The target is a DUF1653 domain-containing protein from Dorea.

Target sequence: MTEPITLCELELQKEYKPGTIVEHFKRQHSLTQDEIKNKKYLYRIIGTALHTETQEKLVIYQALYDDHQIFARPIKMFMENVDPKKYPWNKLPARFVPYTHDLIVQDLNHLDSAVVEIAGGGSKYKYVYIWRTNNGYHYCFYDDLYYETASEELELTRSNTKLGVTLDLICSKCNGFSFSRILTEEEEILFIL

Starting minibinder: GYEELIQIAKDKLAPVLARMDEVEQSGDPDADKKMAKLGLQEMQLRKALSYLQPKDAEEKAAQ

Predicted structure:
Amino acid sequence: MTEPITLCELELQKEYKPGTIVEHFKRQHSLTQDEIKNKKYLYRIIGTALHTETQEKLVIYQALYDDHQIFARPIKMFMENVDPKKYPWNKLPARFVPYTHDLIVQDLNHLDSAVVEIAGGGSKYKYVYIWRTNNGYHYCFYDDLYYETASEELELTRSNTKLGVTLDLICSKCNGFSFSRILTEEEEILFIL
Amino acid sequence: GYEELIQIAKDKLAPVLARMDEVEQSGDPDADKKMAKLGLQEMQLRKALSYLQPKDAEEKAAQ
């Protein structure tokens, strides 16, 4: 015998399917570069469960940082909005938001360098290394980093150029891409070696 | 373990450094471009070595 699906449950099933990576709103506030790369306040949705004693429906999710603890939270509390009086710095529309391209780009603005996974499109490139200097943002696809060619140069952007110019150049080479994740330091090192 | 990865990183770094010396001495009109790519390779391999080396040994040496 199934219970009627609530509006929160329907939204959860549509936008927060098992396997979805979500950002908790606290990731928006004052993280160090190491914390960003180590996935602090990012979680994977495992699914839902029914609490056998209380009959409460719970979201089950796992931290992608520290000890990878598994949490359970009532669906209504998981889906709550953030109190703007208590957290005026917060820019997210909910306590947990799917971690997608726009949030990845937001994180890149706070990093000196990163390797970023590319998904979608017809691009032959799966990873791009992005870094900044006093002259602006630069990029190199990983094949180009370890491949010497006379026909390509590292592109330098002026120091007053926003990340968006670098993203436009990357997009032109990747045929309509999106970013899917930022690699951790450990992943980057294992990939290089 | 990490000892094998450290040796792999050292083995990859040595030819990069040797190539940088060659390019620097060469008078090649493309030297600046080649040095930029080699320098990025060096930076990443040195970051890898820094991450892989035992922290206790580094802390003791710094004391």

Nothing here has been measured: all structures and effects on binding are a model's predictions.

Round 1 is K47Y, which is predicted to strengthen the association relative to the starting design. On the binder's second helix, K47 sits near the target's own K37, positive against positive. Tyrosine instead hydrogen-bonds to target K37 and E185 and rests against W131, E188 and I189, and the binder shifts its pose. Trading repulsion for a ring with a polar tip likely explains the gain. This design becomes the reference, the best so far and the base for further mutations.

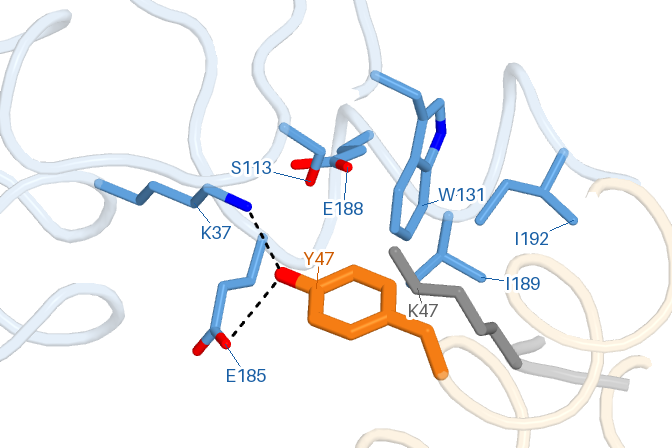
K47Y near target K37, W131, E185, E188 and I189, with the old side chain gray, the new one orange and target residues blue. Here and below, any dashes link polar atoms that lie close in one sampled model; the text counts only contacts that most of the models share.

Round 2 tries L5R, and predicted binding deteriorates sharply. L5, on the binder's first helix, lies against the target's terminal L193; with arginine there, the model cannot place the binder reliably. Losing a hydrophobic contact that this pose relies on is a plausible cause.

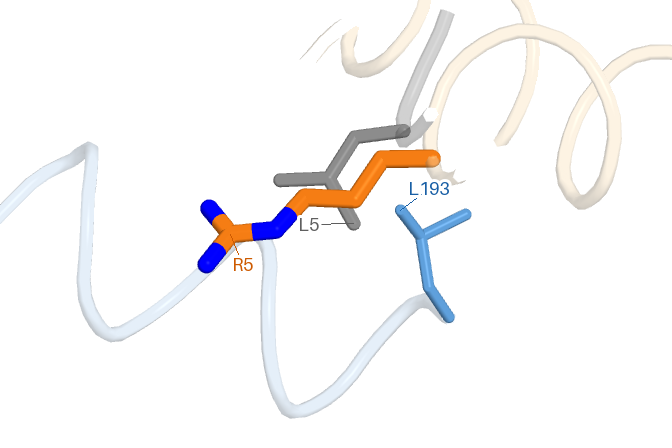
L5R beside target L193.

With L5R+Y47F in round 3, the binder is expected to bind far less avidly. No dependable complex emerges. Besides giving up the leucine against target L193, this variant lacks the hydroxyl that binder Y47 offers to target K37 and E185. Since L5R alone already does badly, we learn little about phenylalanine itself.

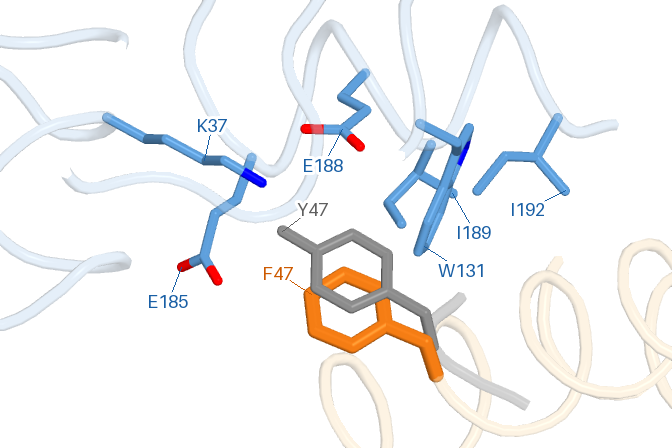
Y47F overlaid on the reference pose, near target K37, W131 and E185.

Round 4 brings Y51I+P54R, and predicted affinity rises. Both sit on helix 2. Binder Y51 lies across target E185, E186 and I189, and the smaller isoleucine keeps E185 and I189. Binder P54 has no lasting partner, whereas arginine forms a salt bridge with target E185. Charge pairing and removing a proline from a helix could both help, though the mutations are not tested separately. The pose moves too, bringing binder L40, M43 and Q44 onto target Y129 and drawing binder L5 away from target L193. Both mutations are kept.

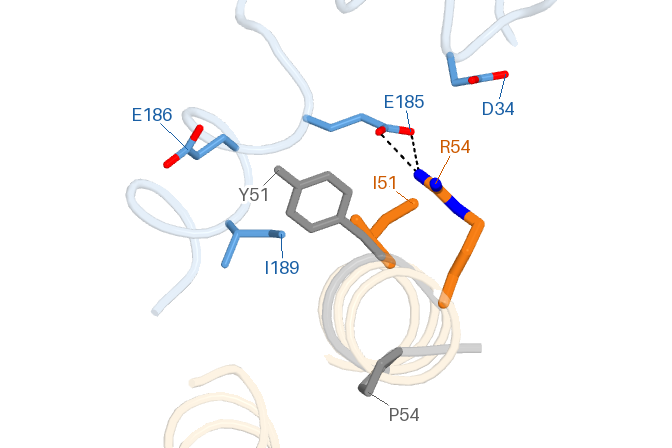
Y51I+P54R with target D34, E185, E186 and I189.

In round 5, A36M+Q44Y is predicted to be highly detrimental. On helix 2, A36 only grazes target E153, while Q44 touches target Y129 and I192 and hydrogen-bonds to Y142. The variant has no trustworthy pose. A rigid ring may fit poorly in the glutamine's space, but the methionine could also be responsible.

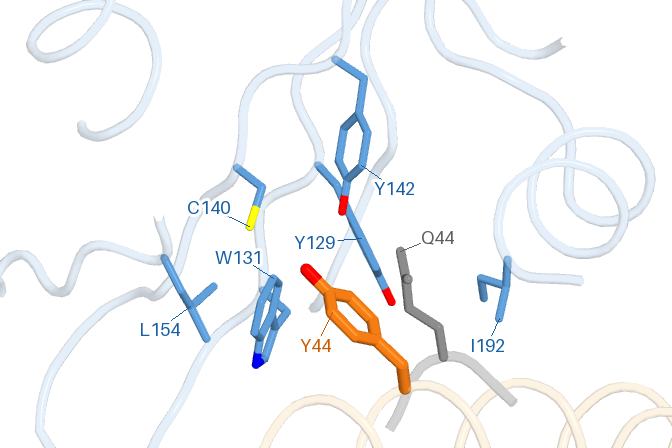
Q44Y among target Y129, W131, Y142 and I192.

Round 6, L5R+Q41R, strengthens the modelled association relative to the reference. Binder L5 by now hardly reaches target L193, and its replacement makes a salt bridge with target E186. On helix 2, Q41 has no steady contact, but arginine donates a hydrogen bond to the backbone of target I192. Why does L5R fare differently than in round 2? The shifted pose may have made the leucine dispensable, or R41 may compensate. The pair is carried forward.

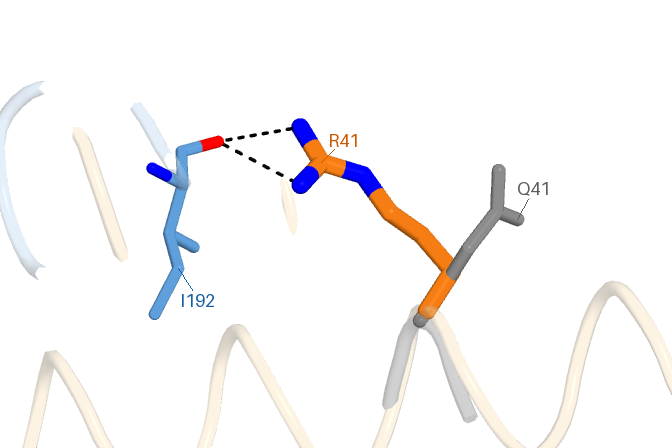
Q41R beside target I192.

For R41W+R54N in round 7, computed binding deteriorates greatly. The binder gives up the arginines that reach the target's I192 backbone and E185, and its placement becomes uncertain. Tryptophan is bulky and asparagine short and neutral, so presumably neither stands in well for a long, flexible cation.

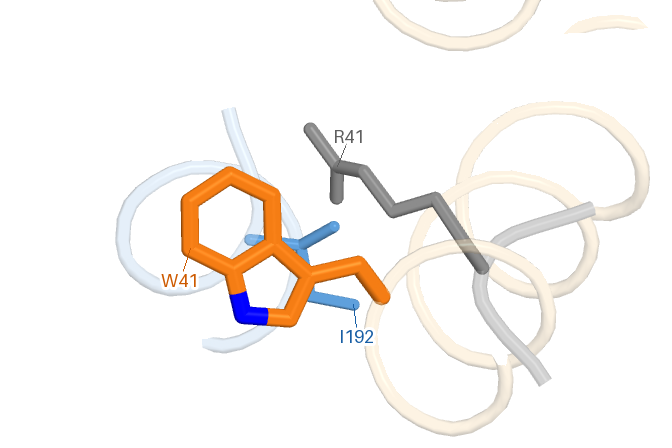
R41W beside target I192.

With K12R+L52V in round 8, the model suggests the binder may well bind less avidly. On helix 1, arginine keeps the lysine's hydrogen bond to the backbone of target L193; on helix 2, valine still touches target I189. Binder L45 loses target I192, but other contacts appear, including a hydrogen bond from binder Y2 to target E186. The contacts don't clearly explain the decline.

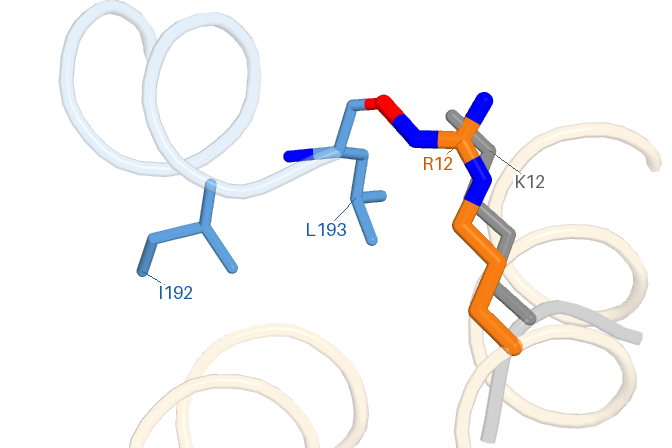
K12R near target I192 and L193.

Round 9 gives the binder R41H+L52M, and its predicted affinity falls. Histidine loses the arginine's bond to the target's I192 backbone, probably for lack of reach. Methionine keeps the leucine's contact with target I189 and adds L193. That makes position 41 the likelier culprit, although the pair cannot settle it.

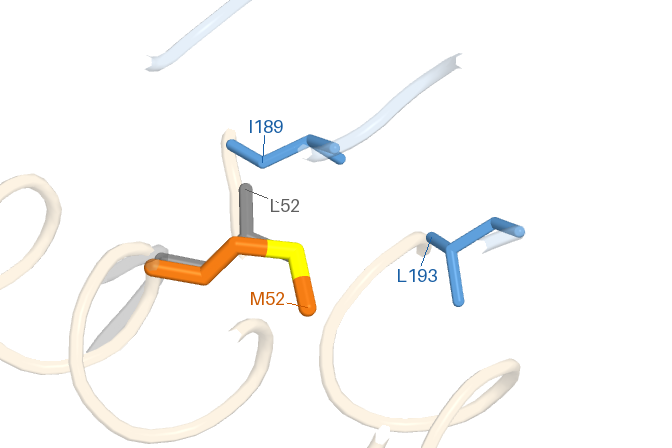
L52M with target I189 and L193.

Round 10 applies L45A+K55R, which is predicted to be very harmful to binding. In the reference, these helix 2 residues cover target I192 and form a salt bridge with target E185, respectively. The variant cannot be docked with confidence. Arginine preserves the charge while alanine removes most of a hydrophobic side chain, so I would suspect L45A first.

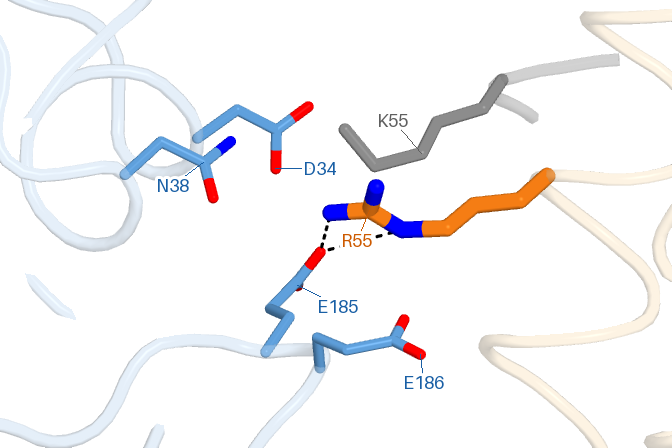
K55R near target D34, N38, E185 and E186.

In round 11, L45F weakens the predicted association. Phenylalanine retains the leucine's contact with target I192 and also reaches L193. Elsewhere, binder R54 gains a salt bridge with target D34, while binder L40 leaves target C140. Perhaps the larger ring disturbs how the helix sits; added contacts evidently need not make a better design.

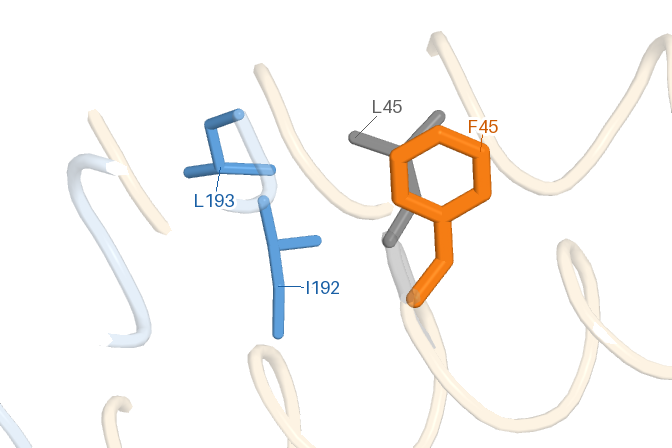
L45F against target I192 and L193.

Round 12 tests L40K, and modelled binding deteriorates badly. On helix 2, L40 nestles against target Y129, W131 and C140. Lysine keeps W131 and C140 but loses Y129, and binder M43 and L45 come off target Y129 and I192, respectively. A charged amine is costly to bury, so this largely aromatic patch seems to prefer a nonpolar partner.

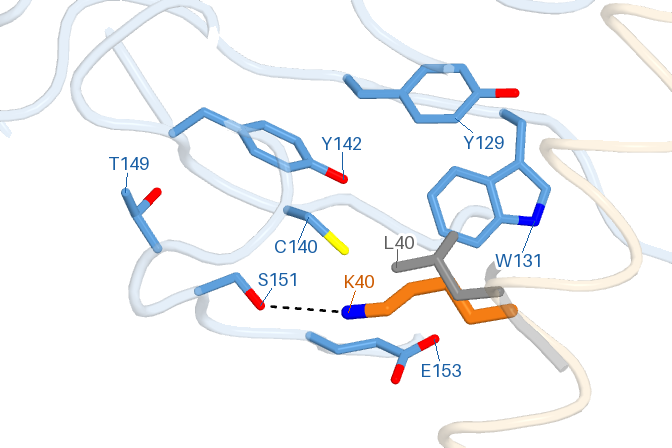
L40K among target Y129, W131, C140 and Y142.

With A48E in round 13, the binder is expected to hold the target far less avidly. The small methyl of A48, on helix 2, sits against target I192, and with glutamate no convincing bound arrangement is found. Extra bulk, an acid facing hydrophobic residues, or both could account for that.

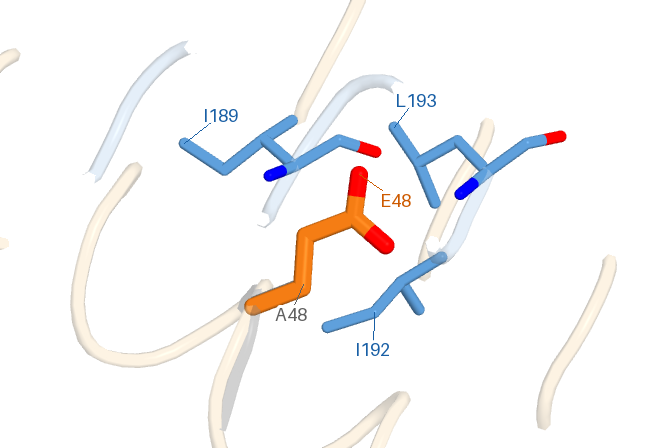
A48E overlaid on the reference pose, near target I189, I192 and L193.

Should the binder carry L45K+R54L, as in round 14, its affinity is predicted to fall steeply. The pose is again unreliable. A charge replaces the leucine on target I192, and a hydrocarbon replaces the arginine paired with target E185. Each looks chemically mismatched, though their shares of the loss are unknown.

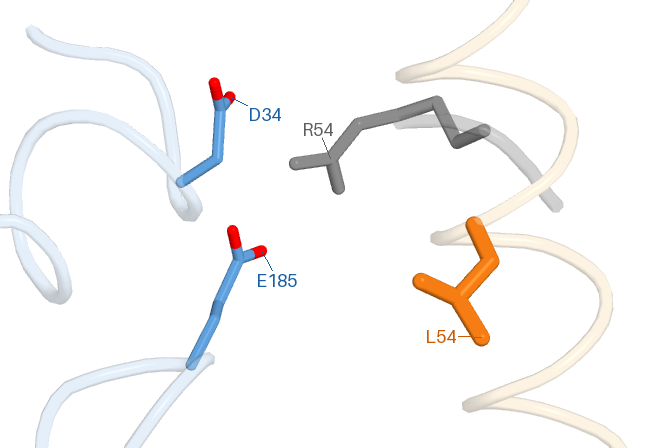
R54L overlaid on the reference pose, near target D34 and E185.

Round 15 is I51Y+R54P, predicted to be strongly detrimental. This undoes round 4. Tyrosine regains target E186, but proline cannot keep the salt bridge to target E185. Binder R5 also loses its bridge to target E186, and binder L40 slips off target Y129 and C140. The I51 and R54 pair thus appears to support contacts well beyond its own neighbourhood.

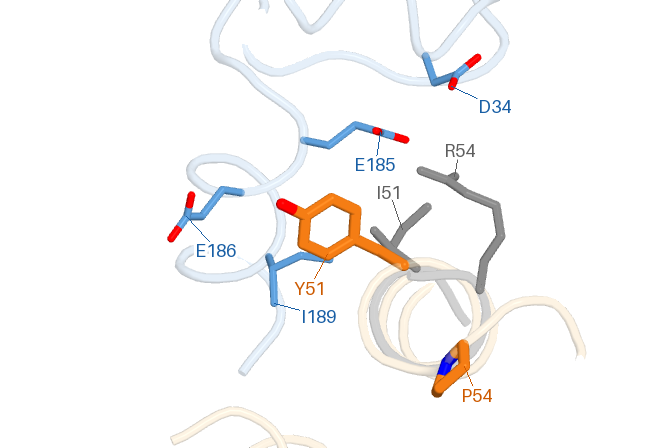
I51Y+R54P with target D34, E185, E186 and I189.

Relative to the reference, K12M+L45I in round 16 greatly weakens the computed association. Methionine touches target L193 but cannot donate the lysine's hydrogen bond to its backbone. Isoleucine, which branches closer to the main chain than leucine, scarcely reaches target I192. Binder L40, M43 and Q44 also lose contacts, suggesting that helix 2 sits less snugly, through either mutation or both.

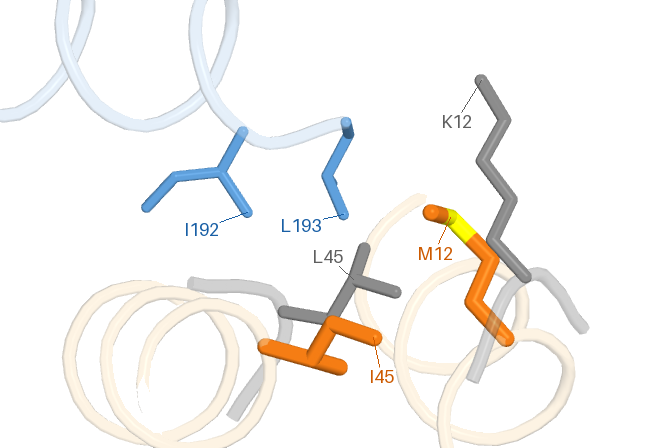
K12M+L45I near target I192 and L193.

For Q44M in round 17, predicted binding improves. Methionine gives up the glutamine's hydrogen bond to target Y142, keeps Y129 and I192, and adds Y147 and F191. A flexible, nonpolar chain probably fills this aromatic pocket well enough to outweigh the lost bond. That flexibility may also distinguish it from the tyrosine of round 5, although A36M clouds the comparison. Q44M is kept.

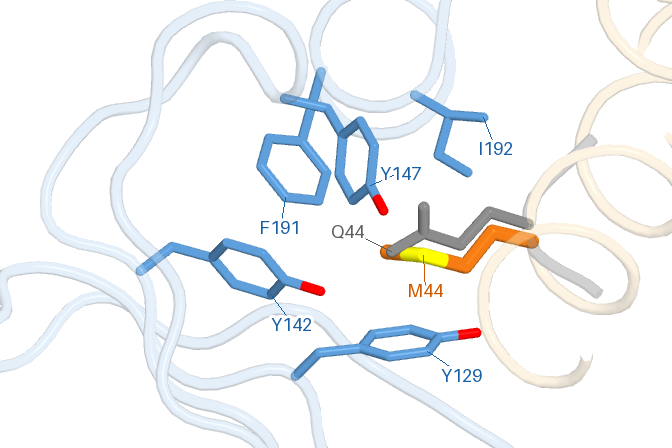
Q44M among target Y129, Y142, Y147, F191 and I192.

The best design overall is the one from round 17, carrying L5R+Q41R+Q44M+K47Y+Y51I+P54R. It is predicted to bind far better than the start, with a confidently modelled interface.

Final sequence: GYEERIQIAKDKLAPVLARMDEVEQSGDPDADKKMAKLGLREMMLRYALSILQRKDAEEKAAQ

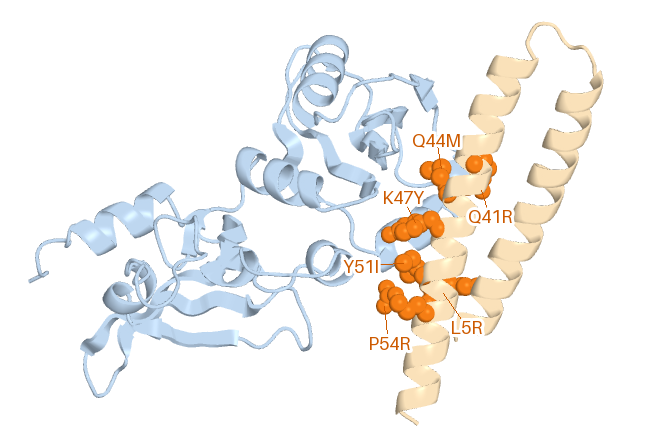
The final complex, with the target pale blue, the binder pale orange and side chains that differ from the start as orange spheres.

The predictions favor a well-fitted nonpolar face on the binder's second helix. Binder L40 and M43 cover target Y129 and W131, and a flexible M44 reaches target Y147, F191 and I192. Binder L45 and a small A48 meet target I192, while binder I51 and L52 meet target I189. At position 47, tyrosine offers both packing and hydrogen bonding, ending up against target K37 and E188.

Around that face, they favor long, positive side chains. Binder R5 pairs with target E186, and binder R54 and K55 with target E185. Binder K12 and R41 pair with target E148 while hydrogen-bonding to the backbone of target L193 and I192, respectively. R5 depends on context, appearing in an improved design only after round 4 and alongside R41.

They disfavor lysine at binder positions 40 and 47, glutamate at 48 and phenylalanine at 45. Every other replacement of L45, and every variant that gives up K12, R41, L52, R54 or K55, also fares worse, though those come from paired mutations, so the evidence against each one alone is weaker.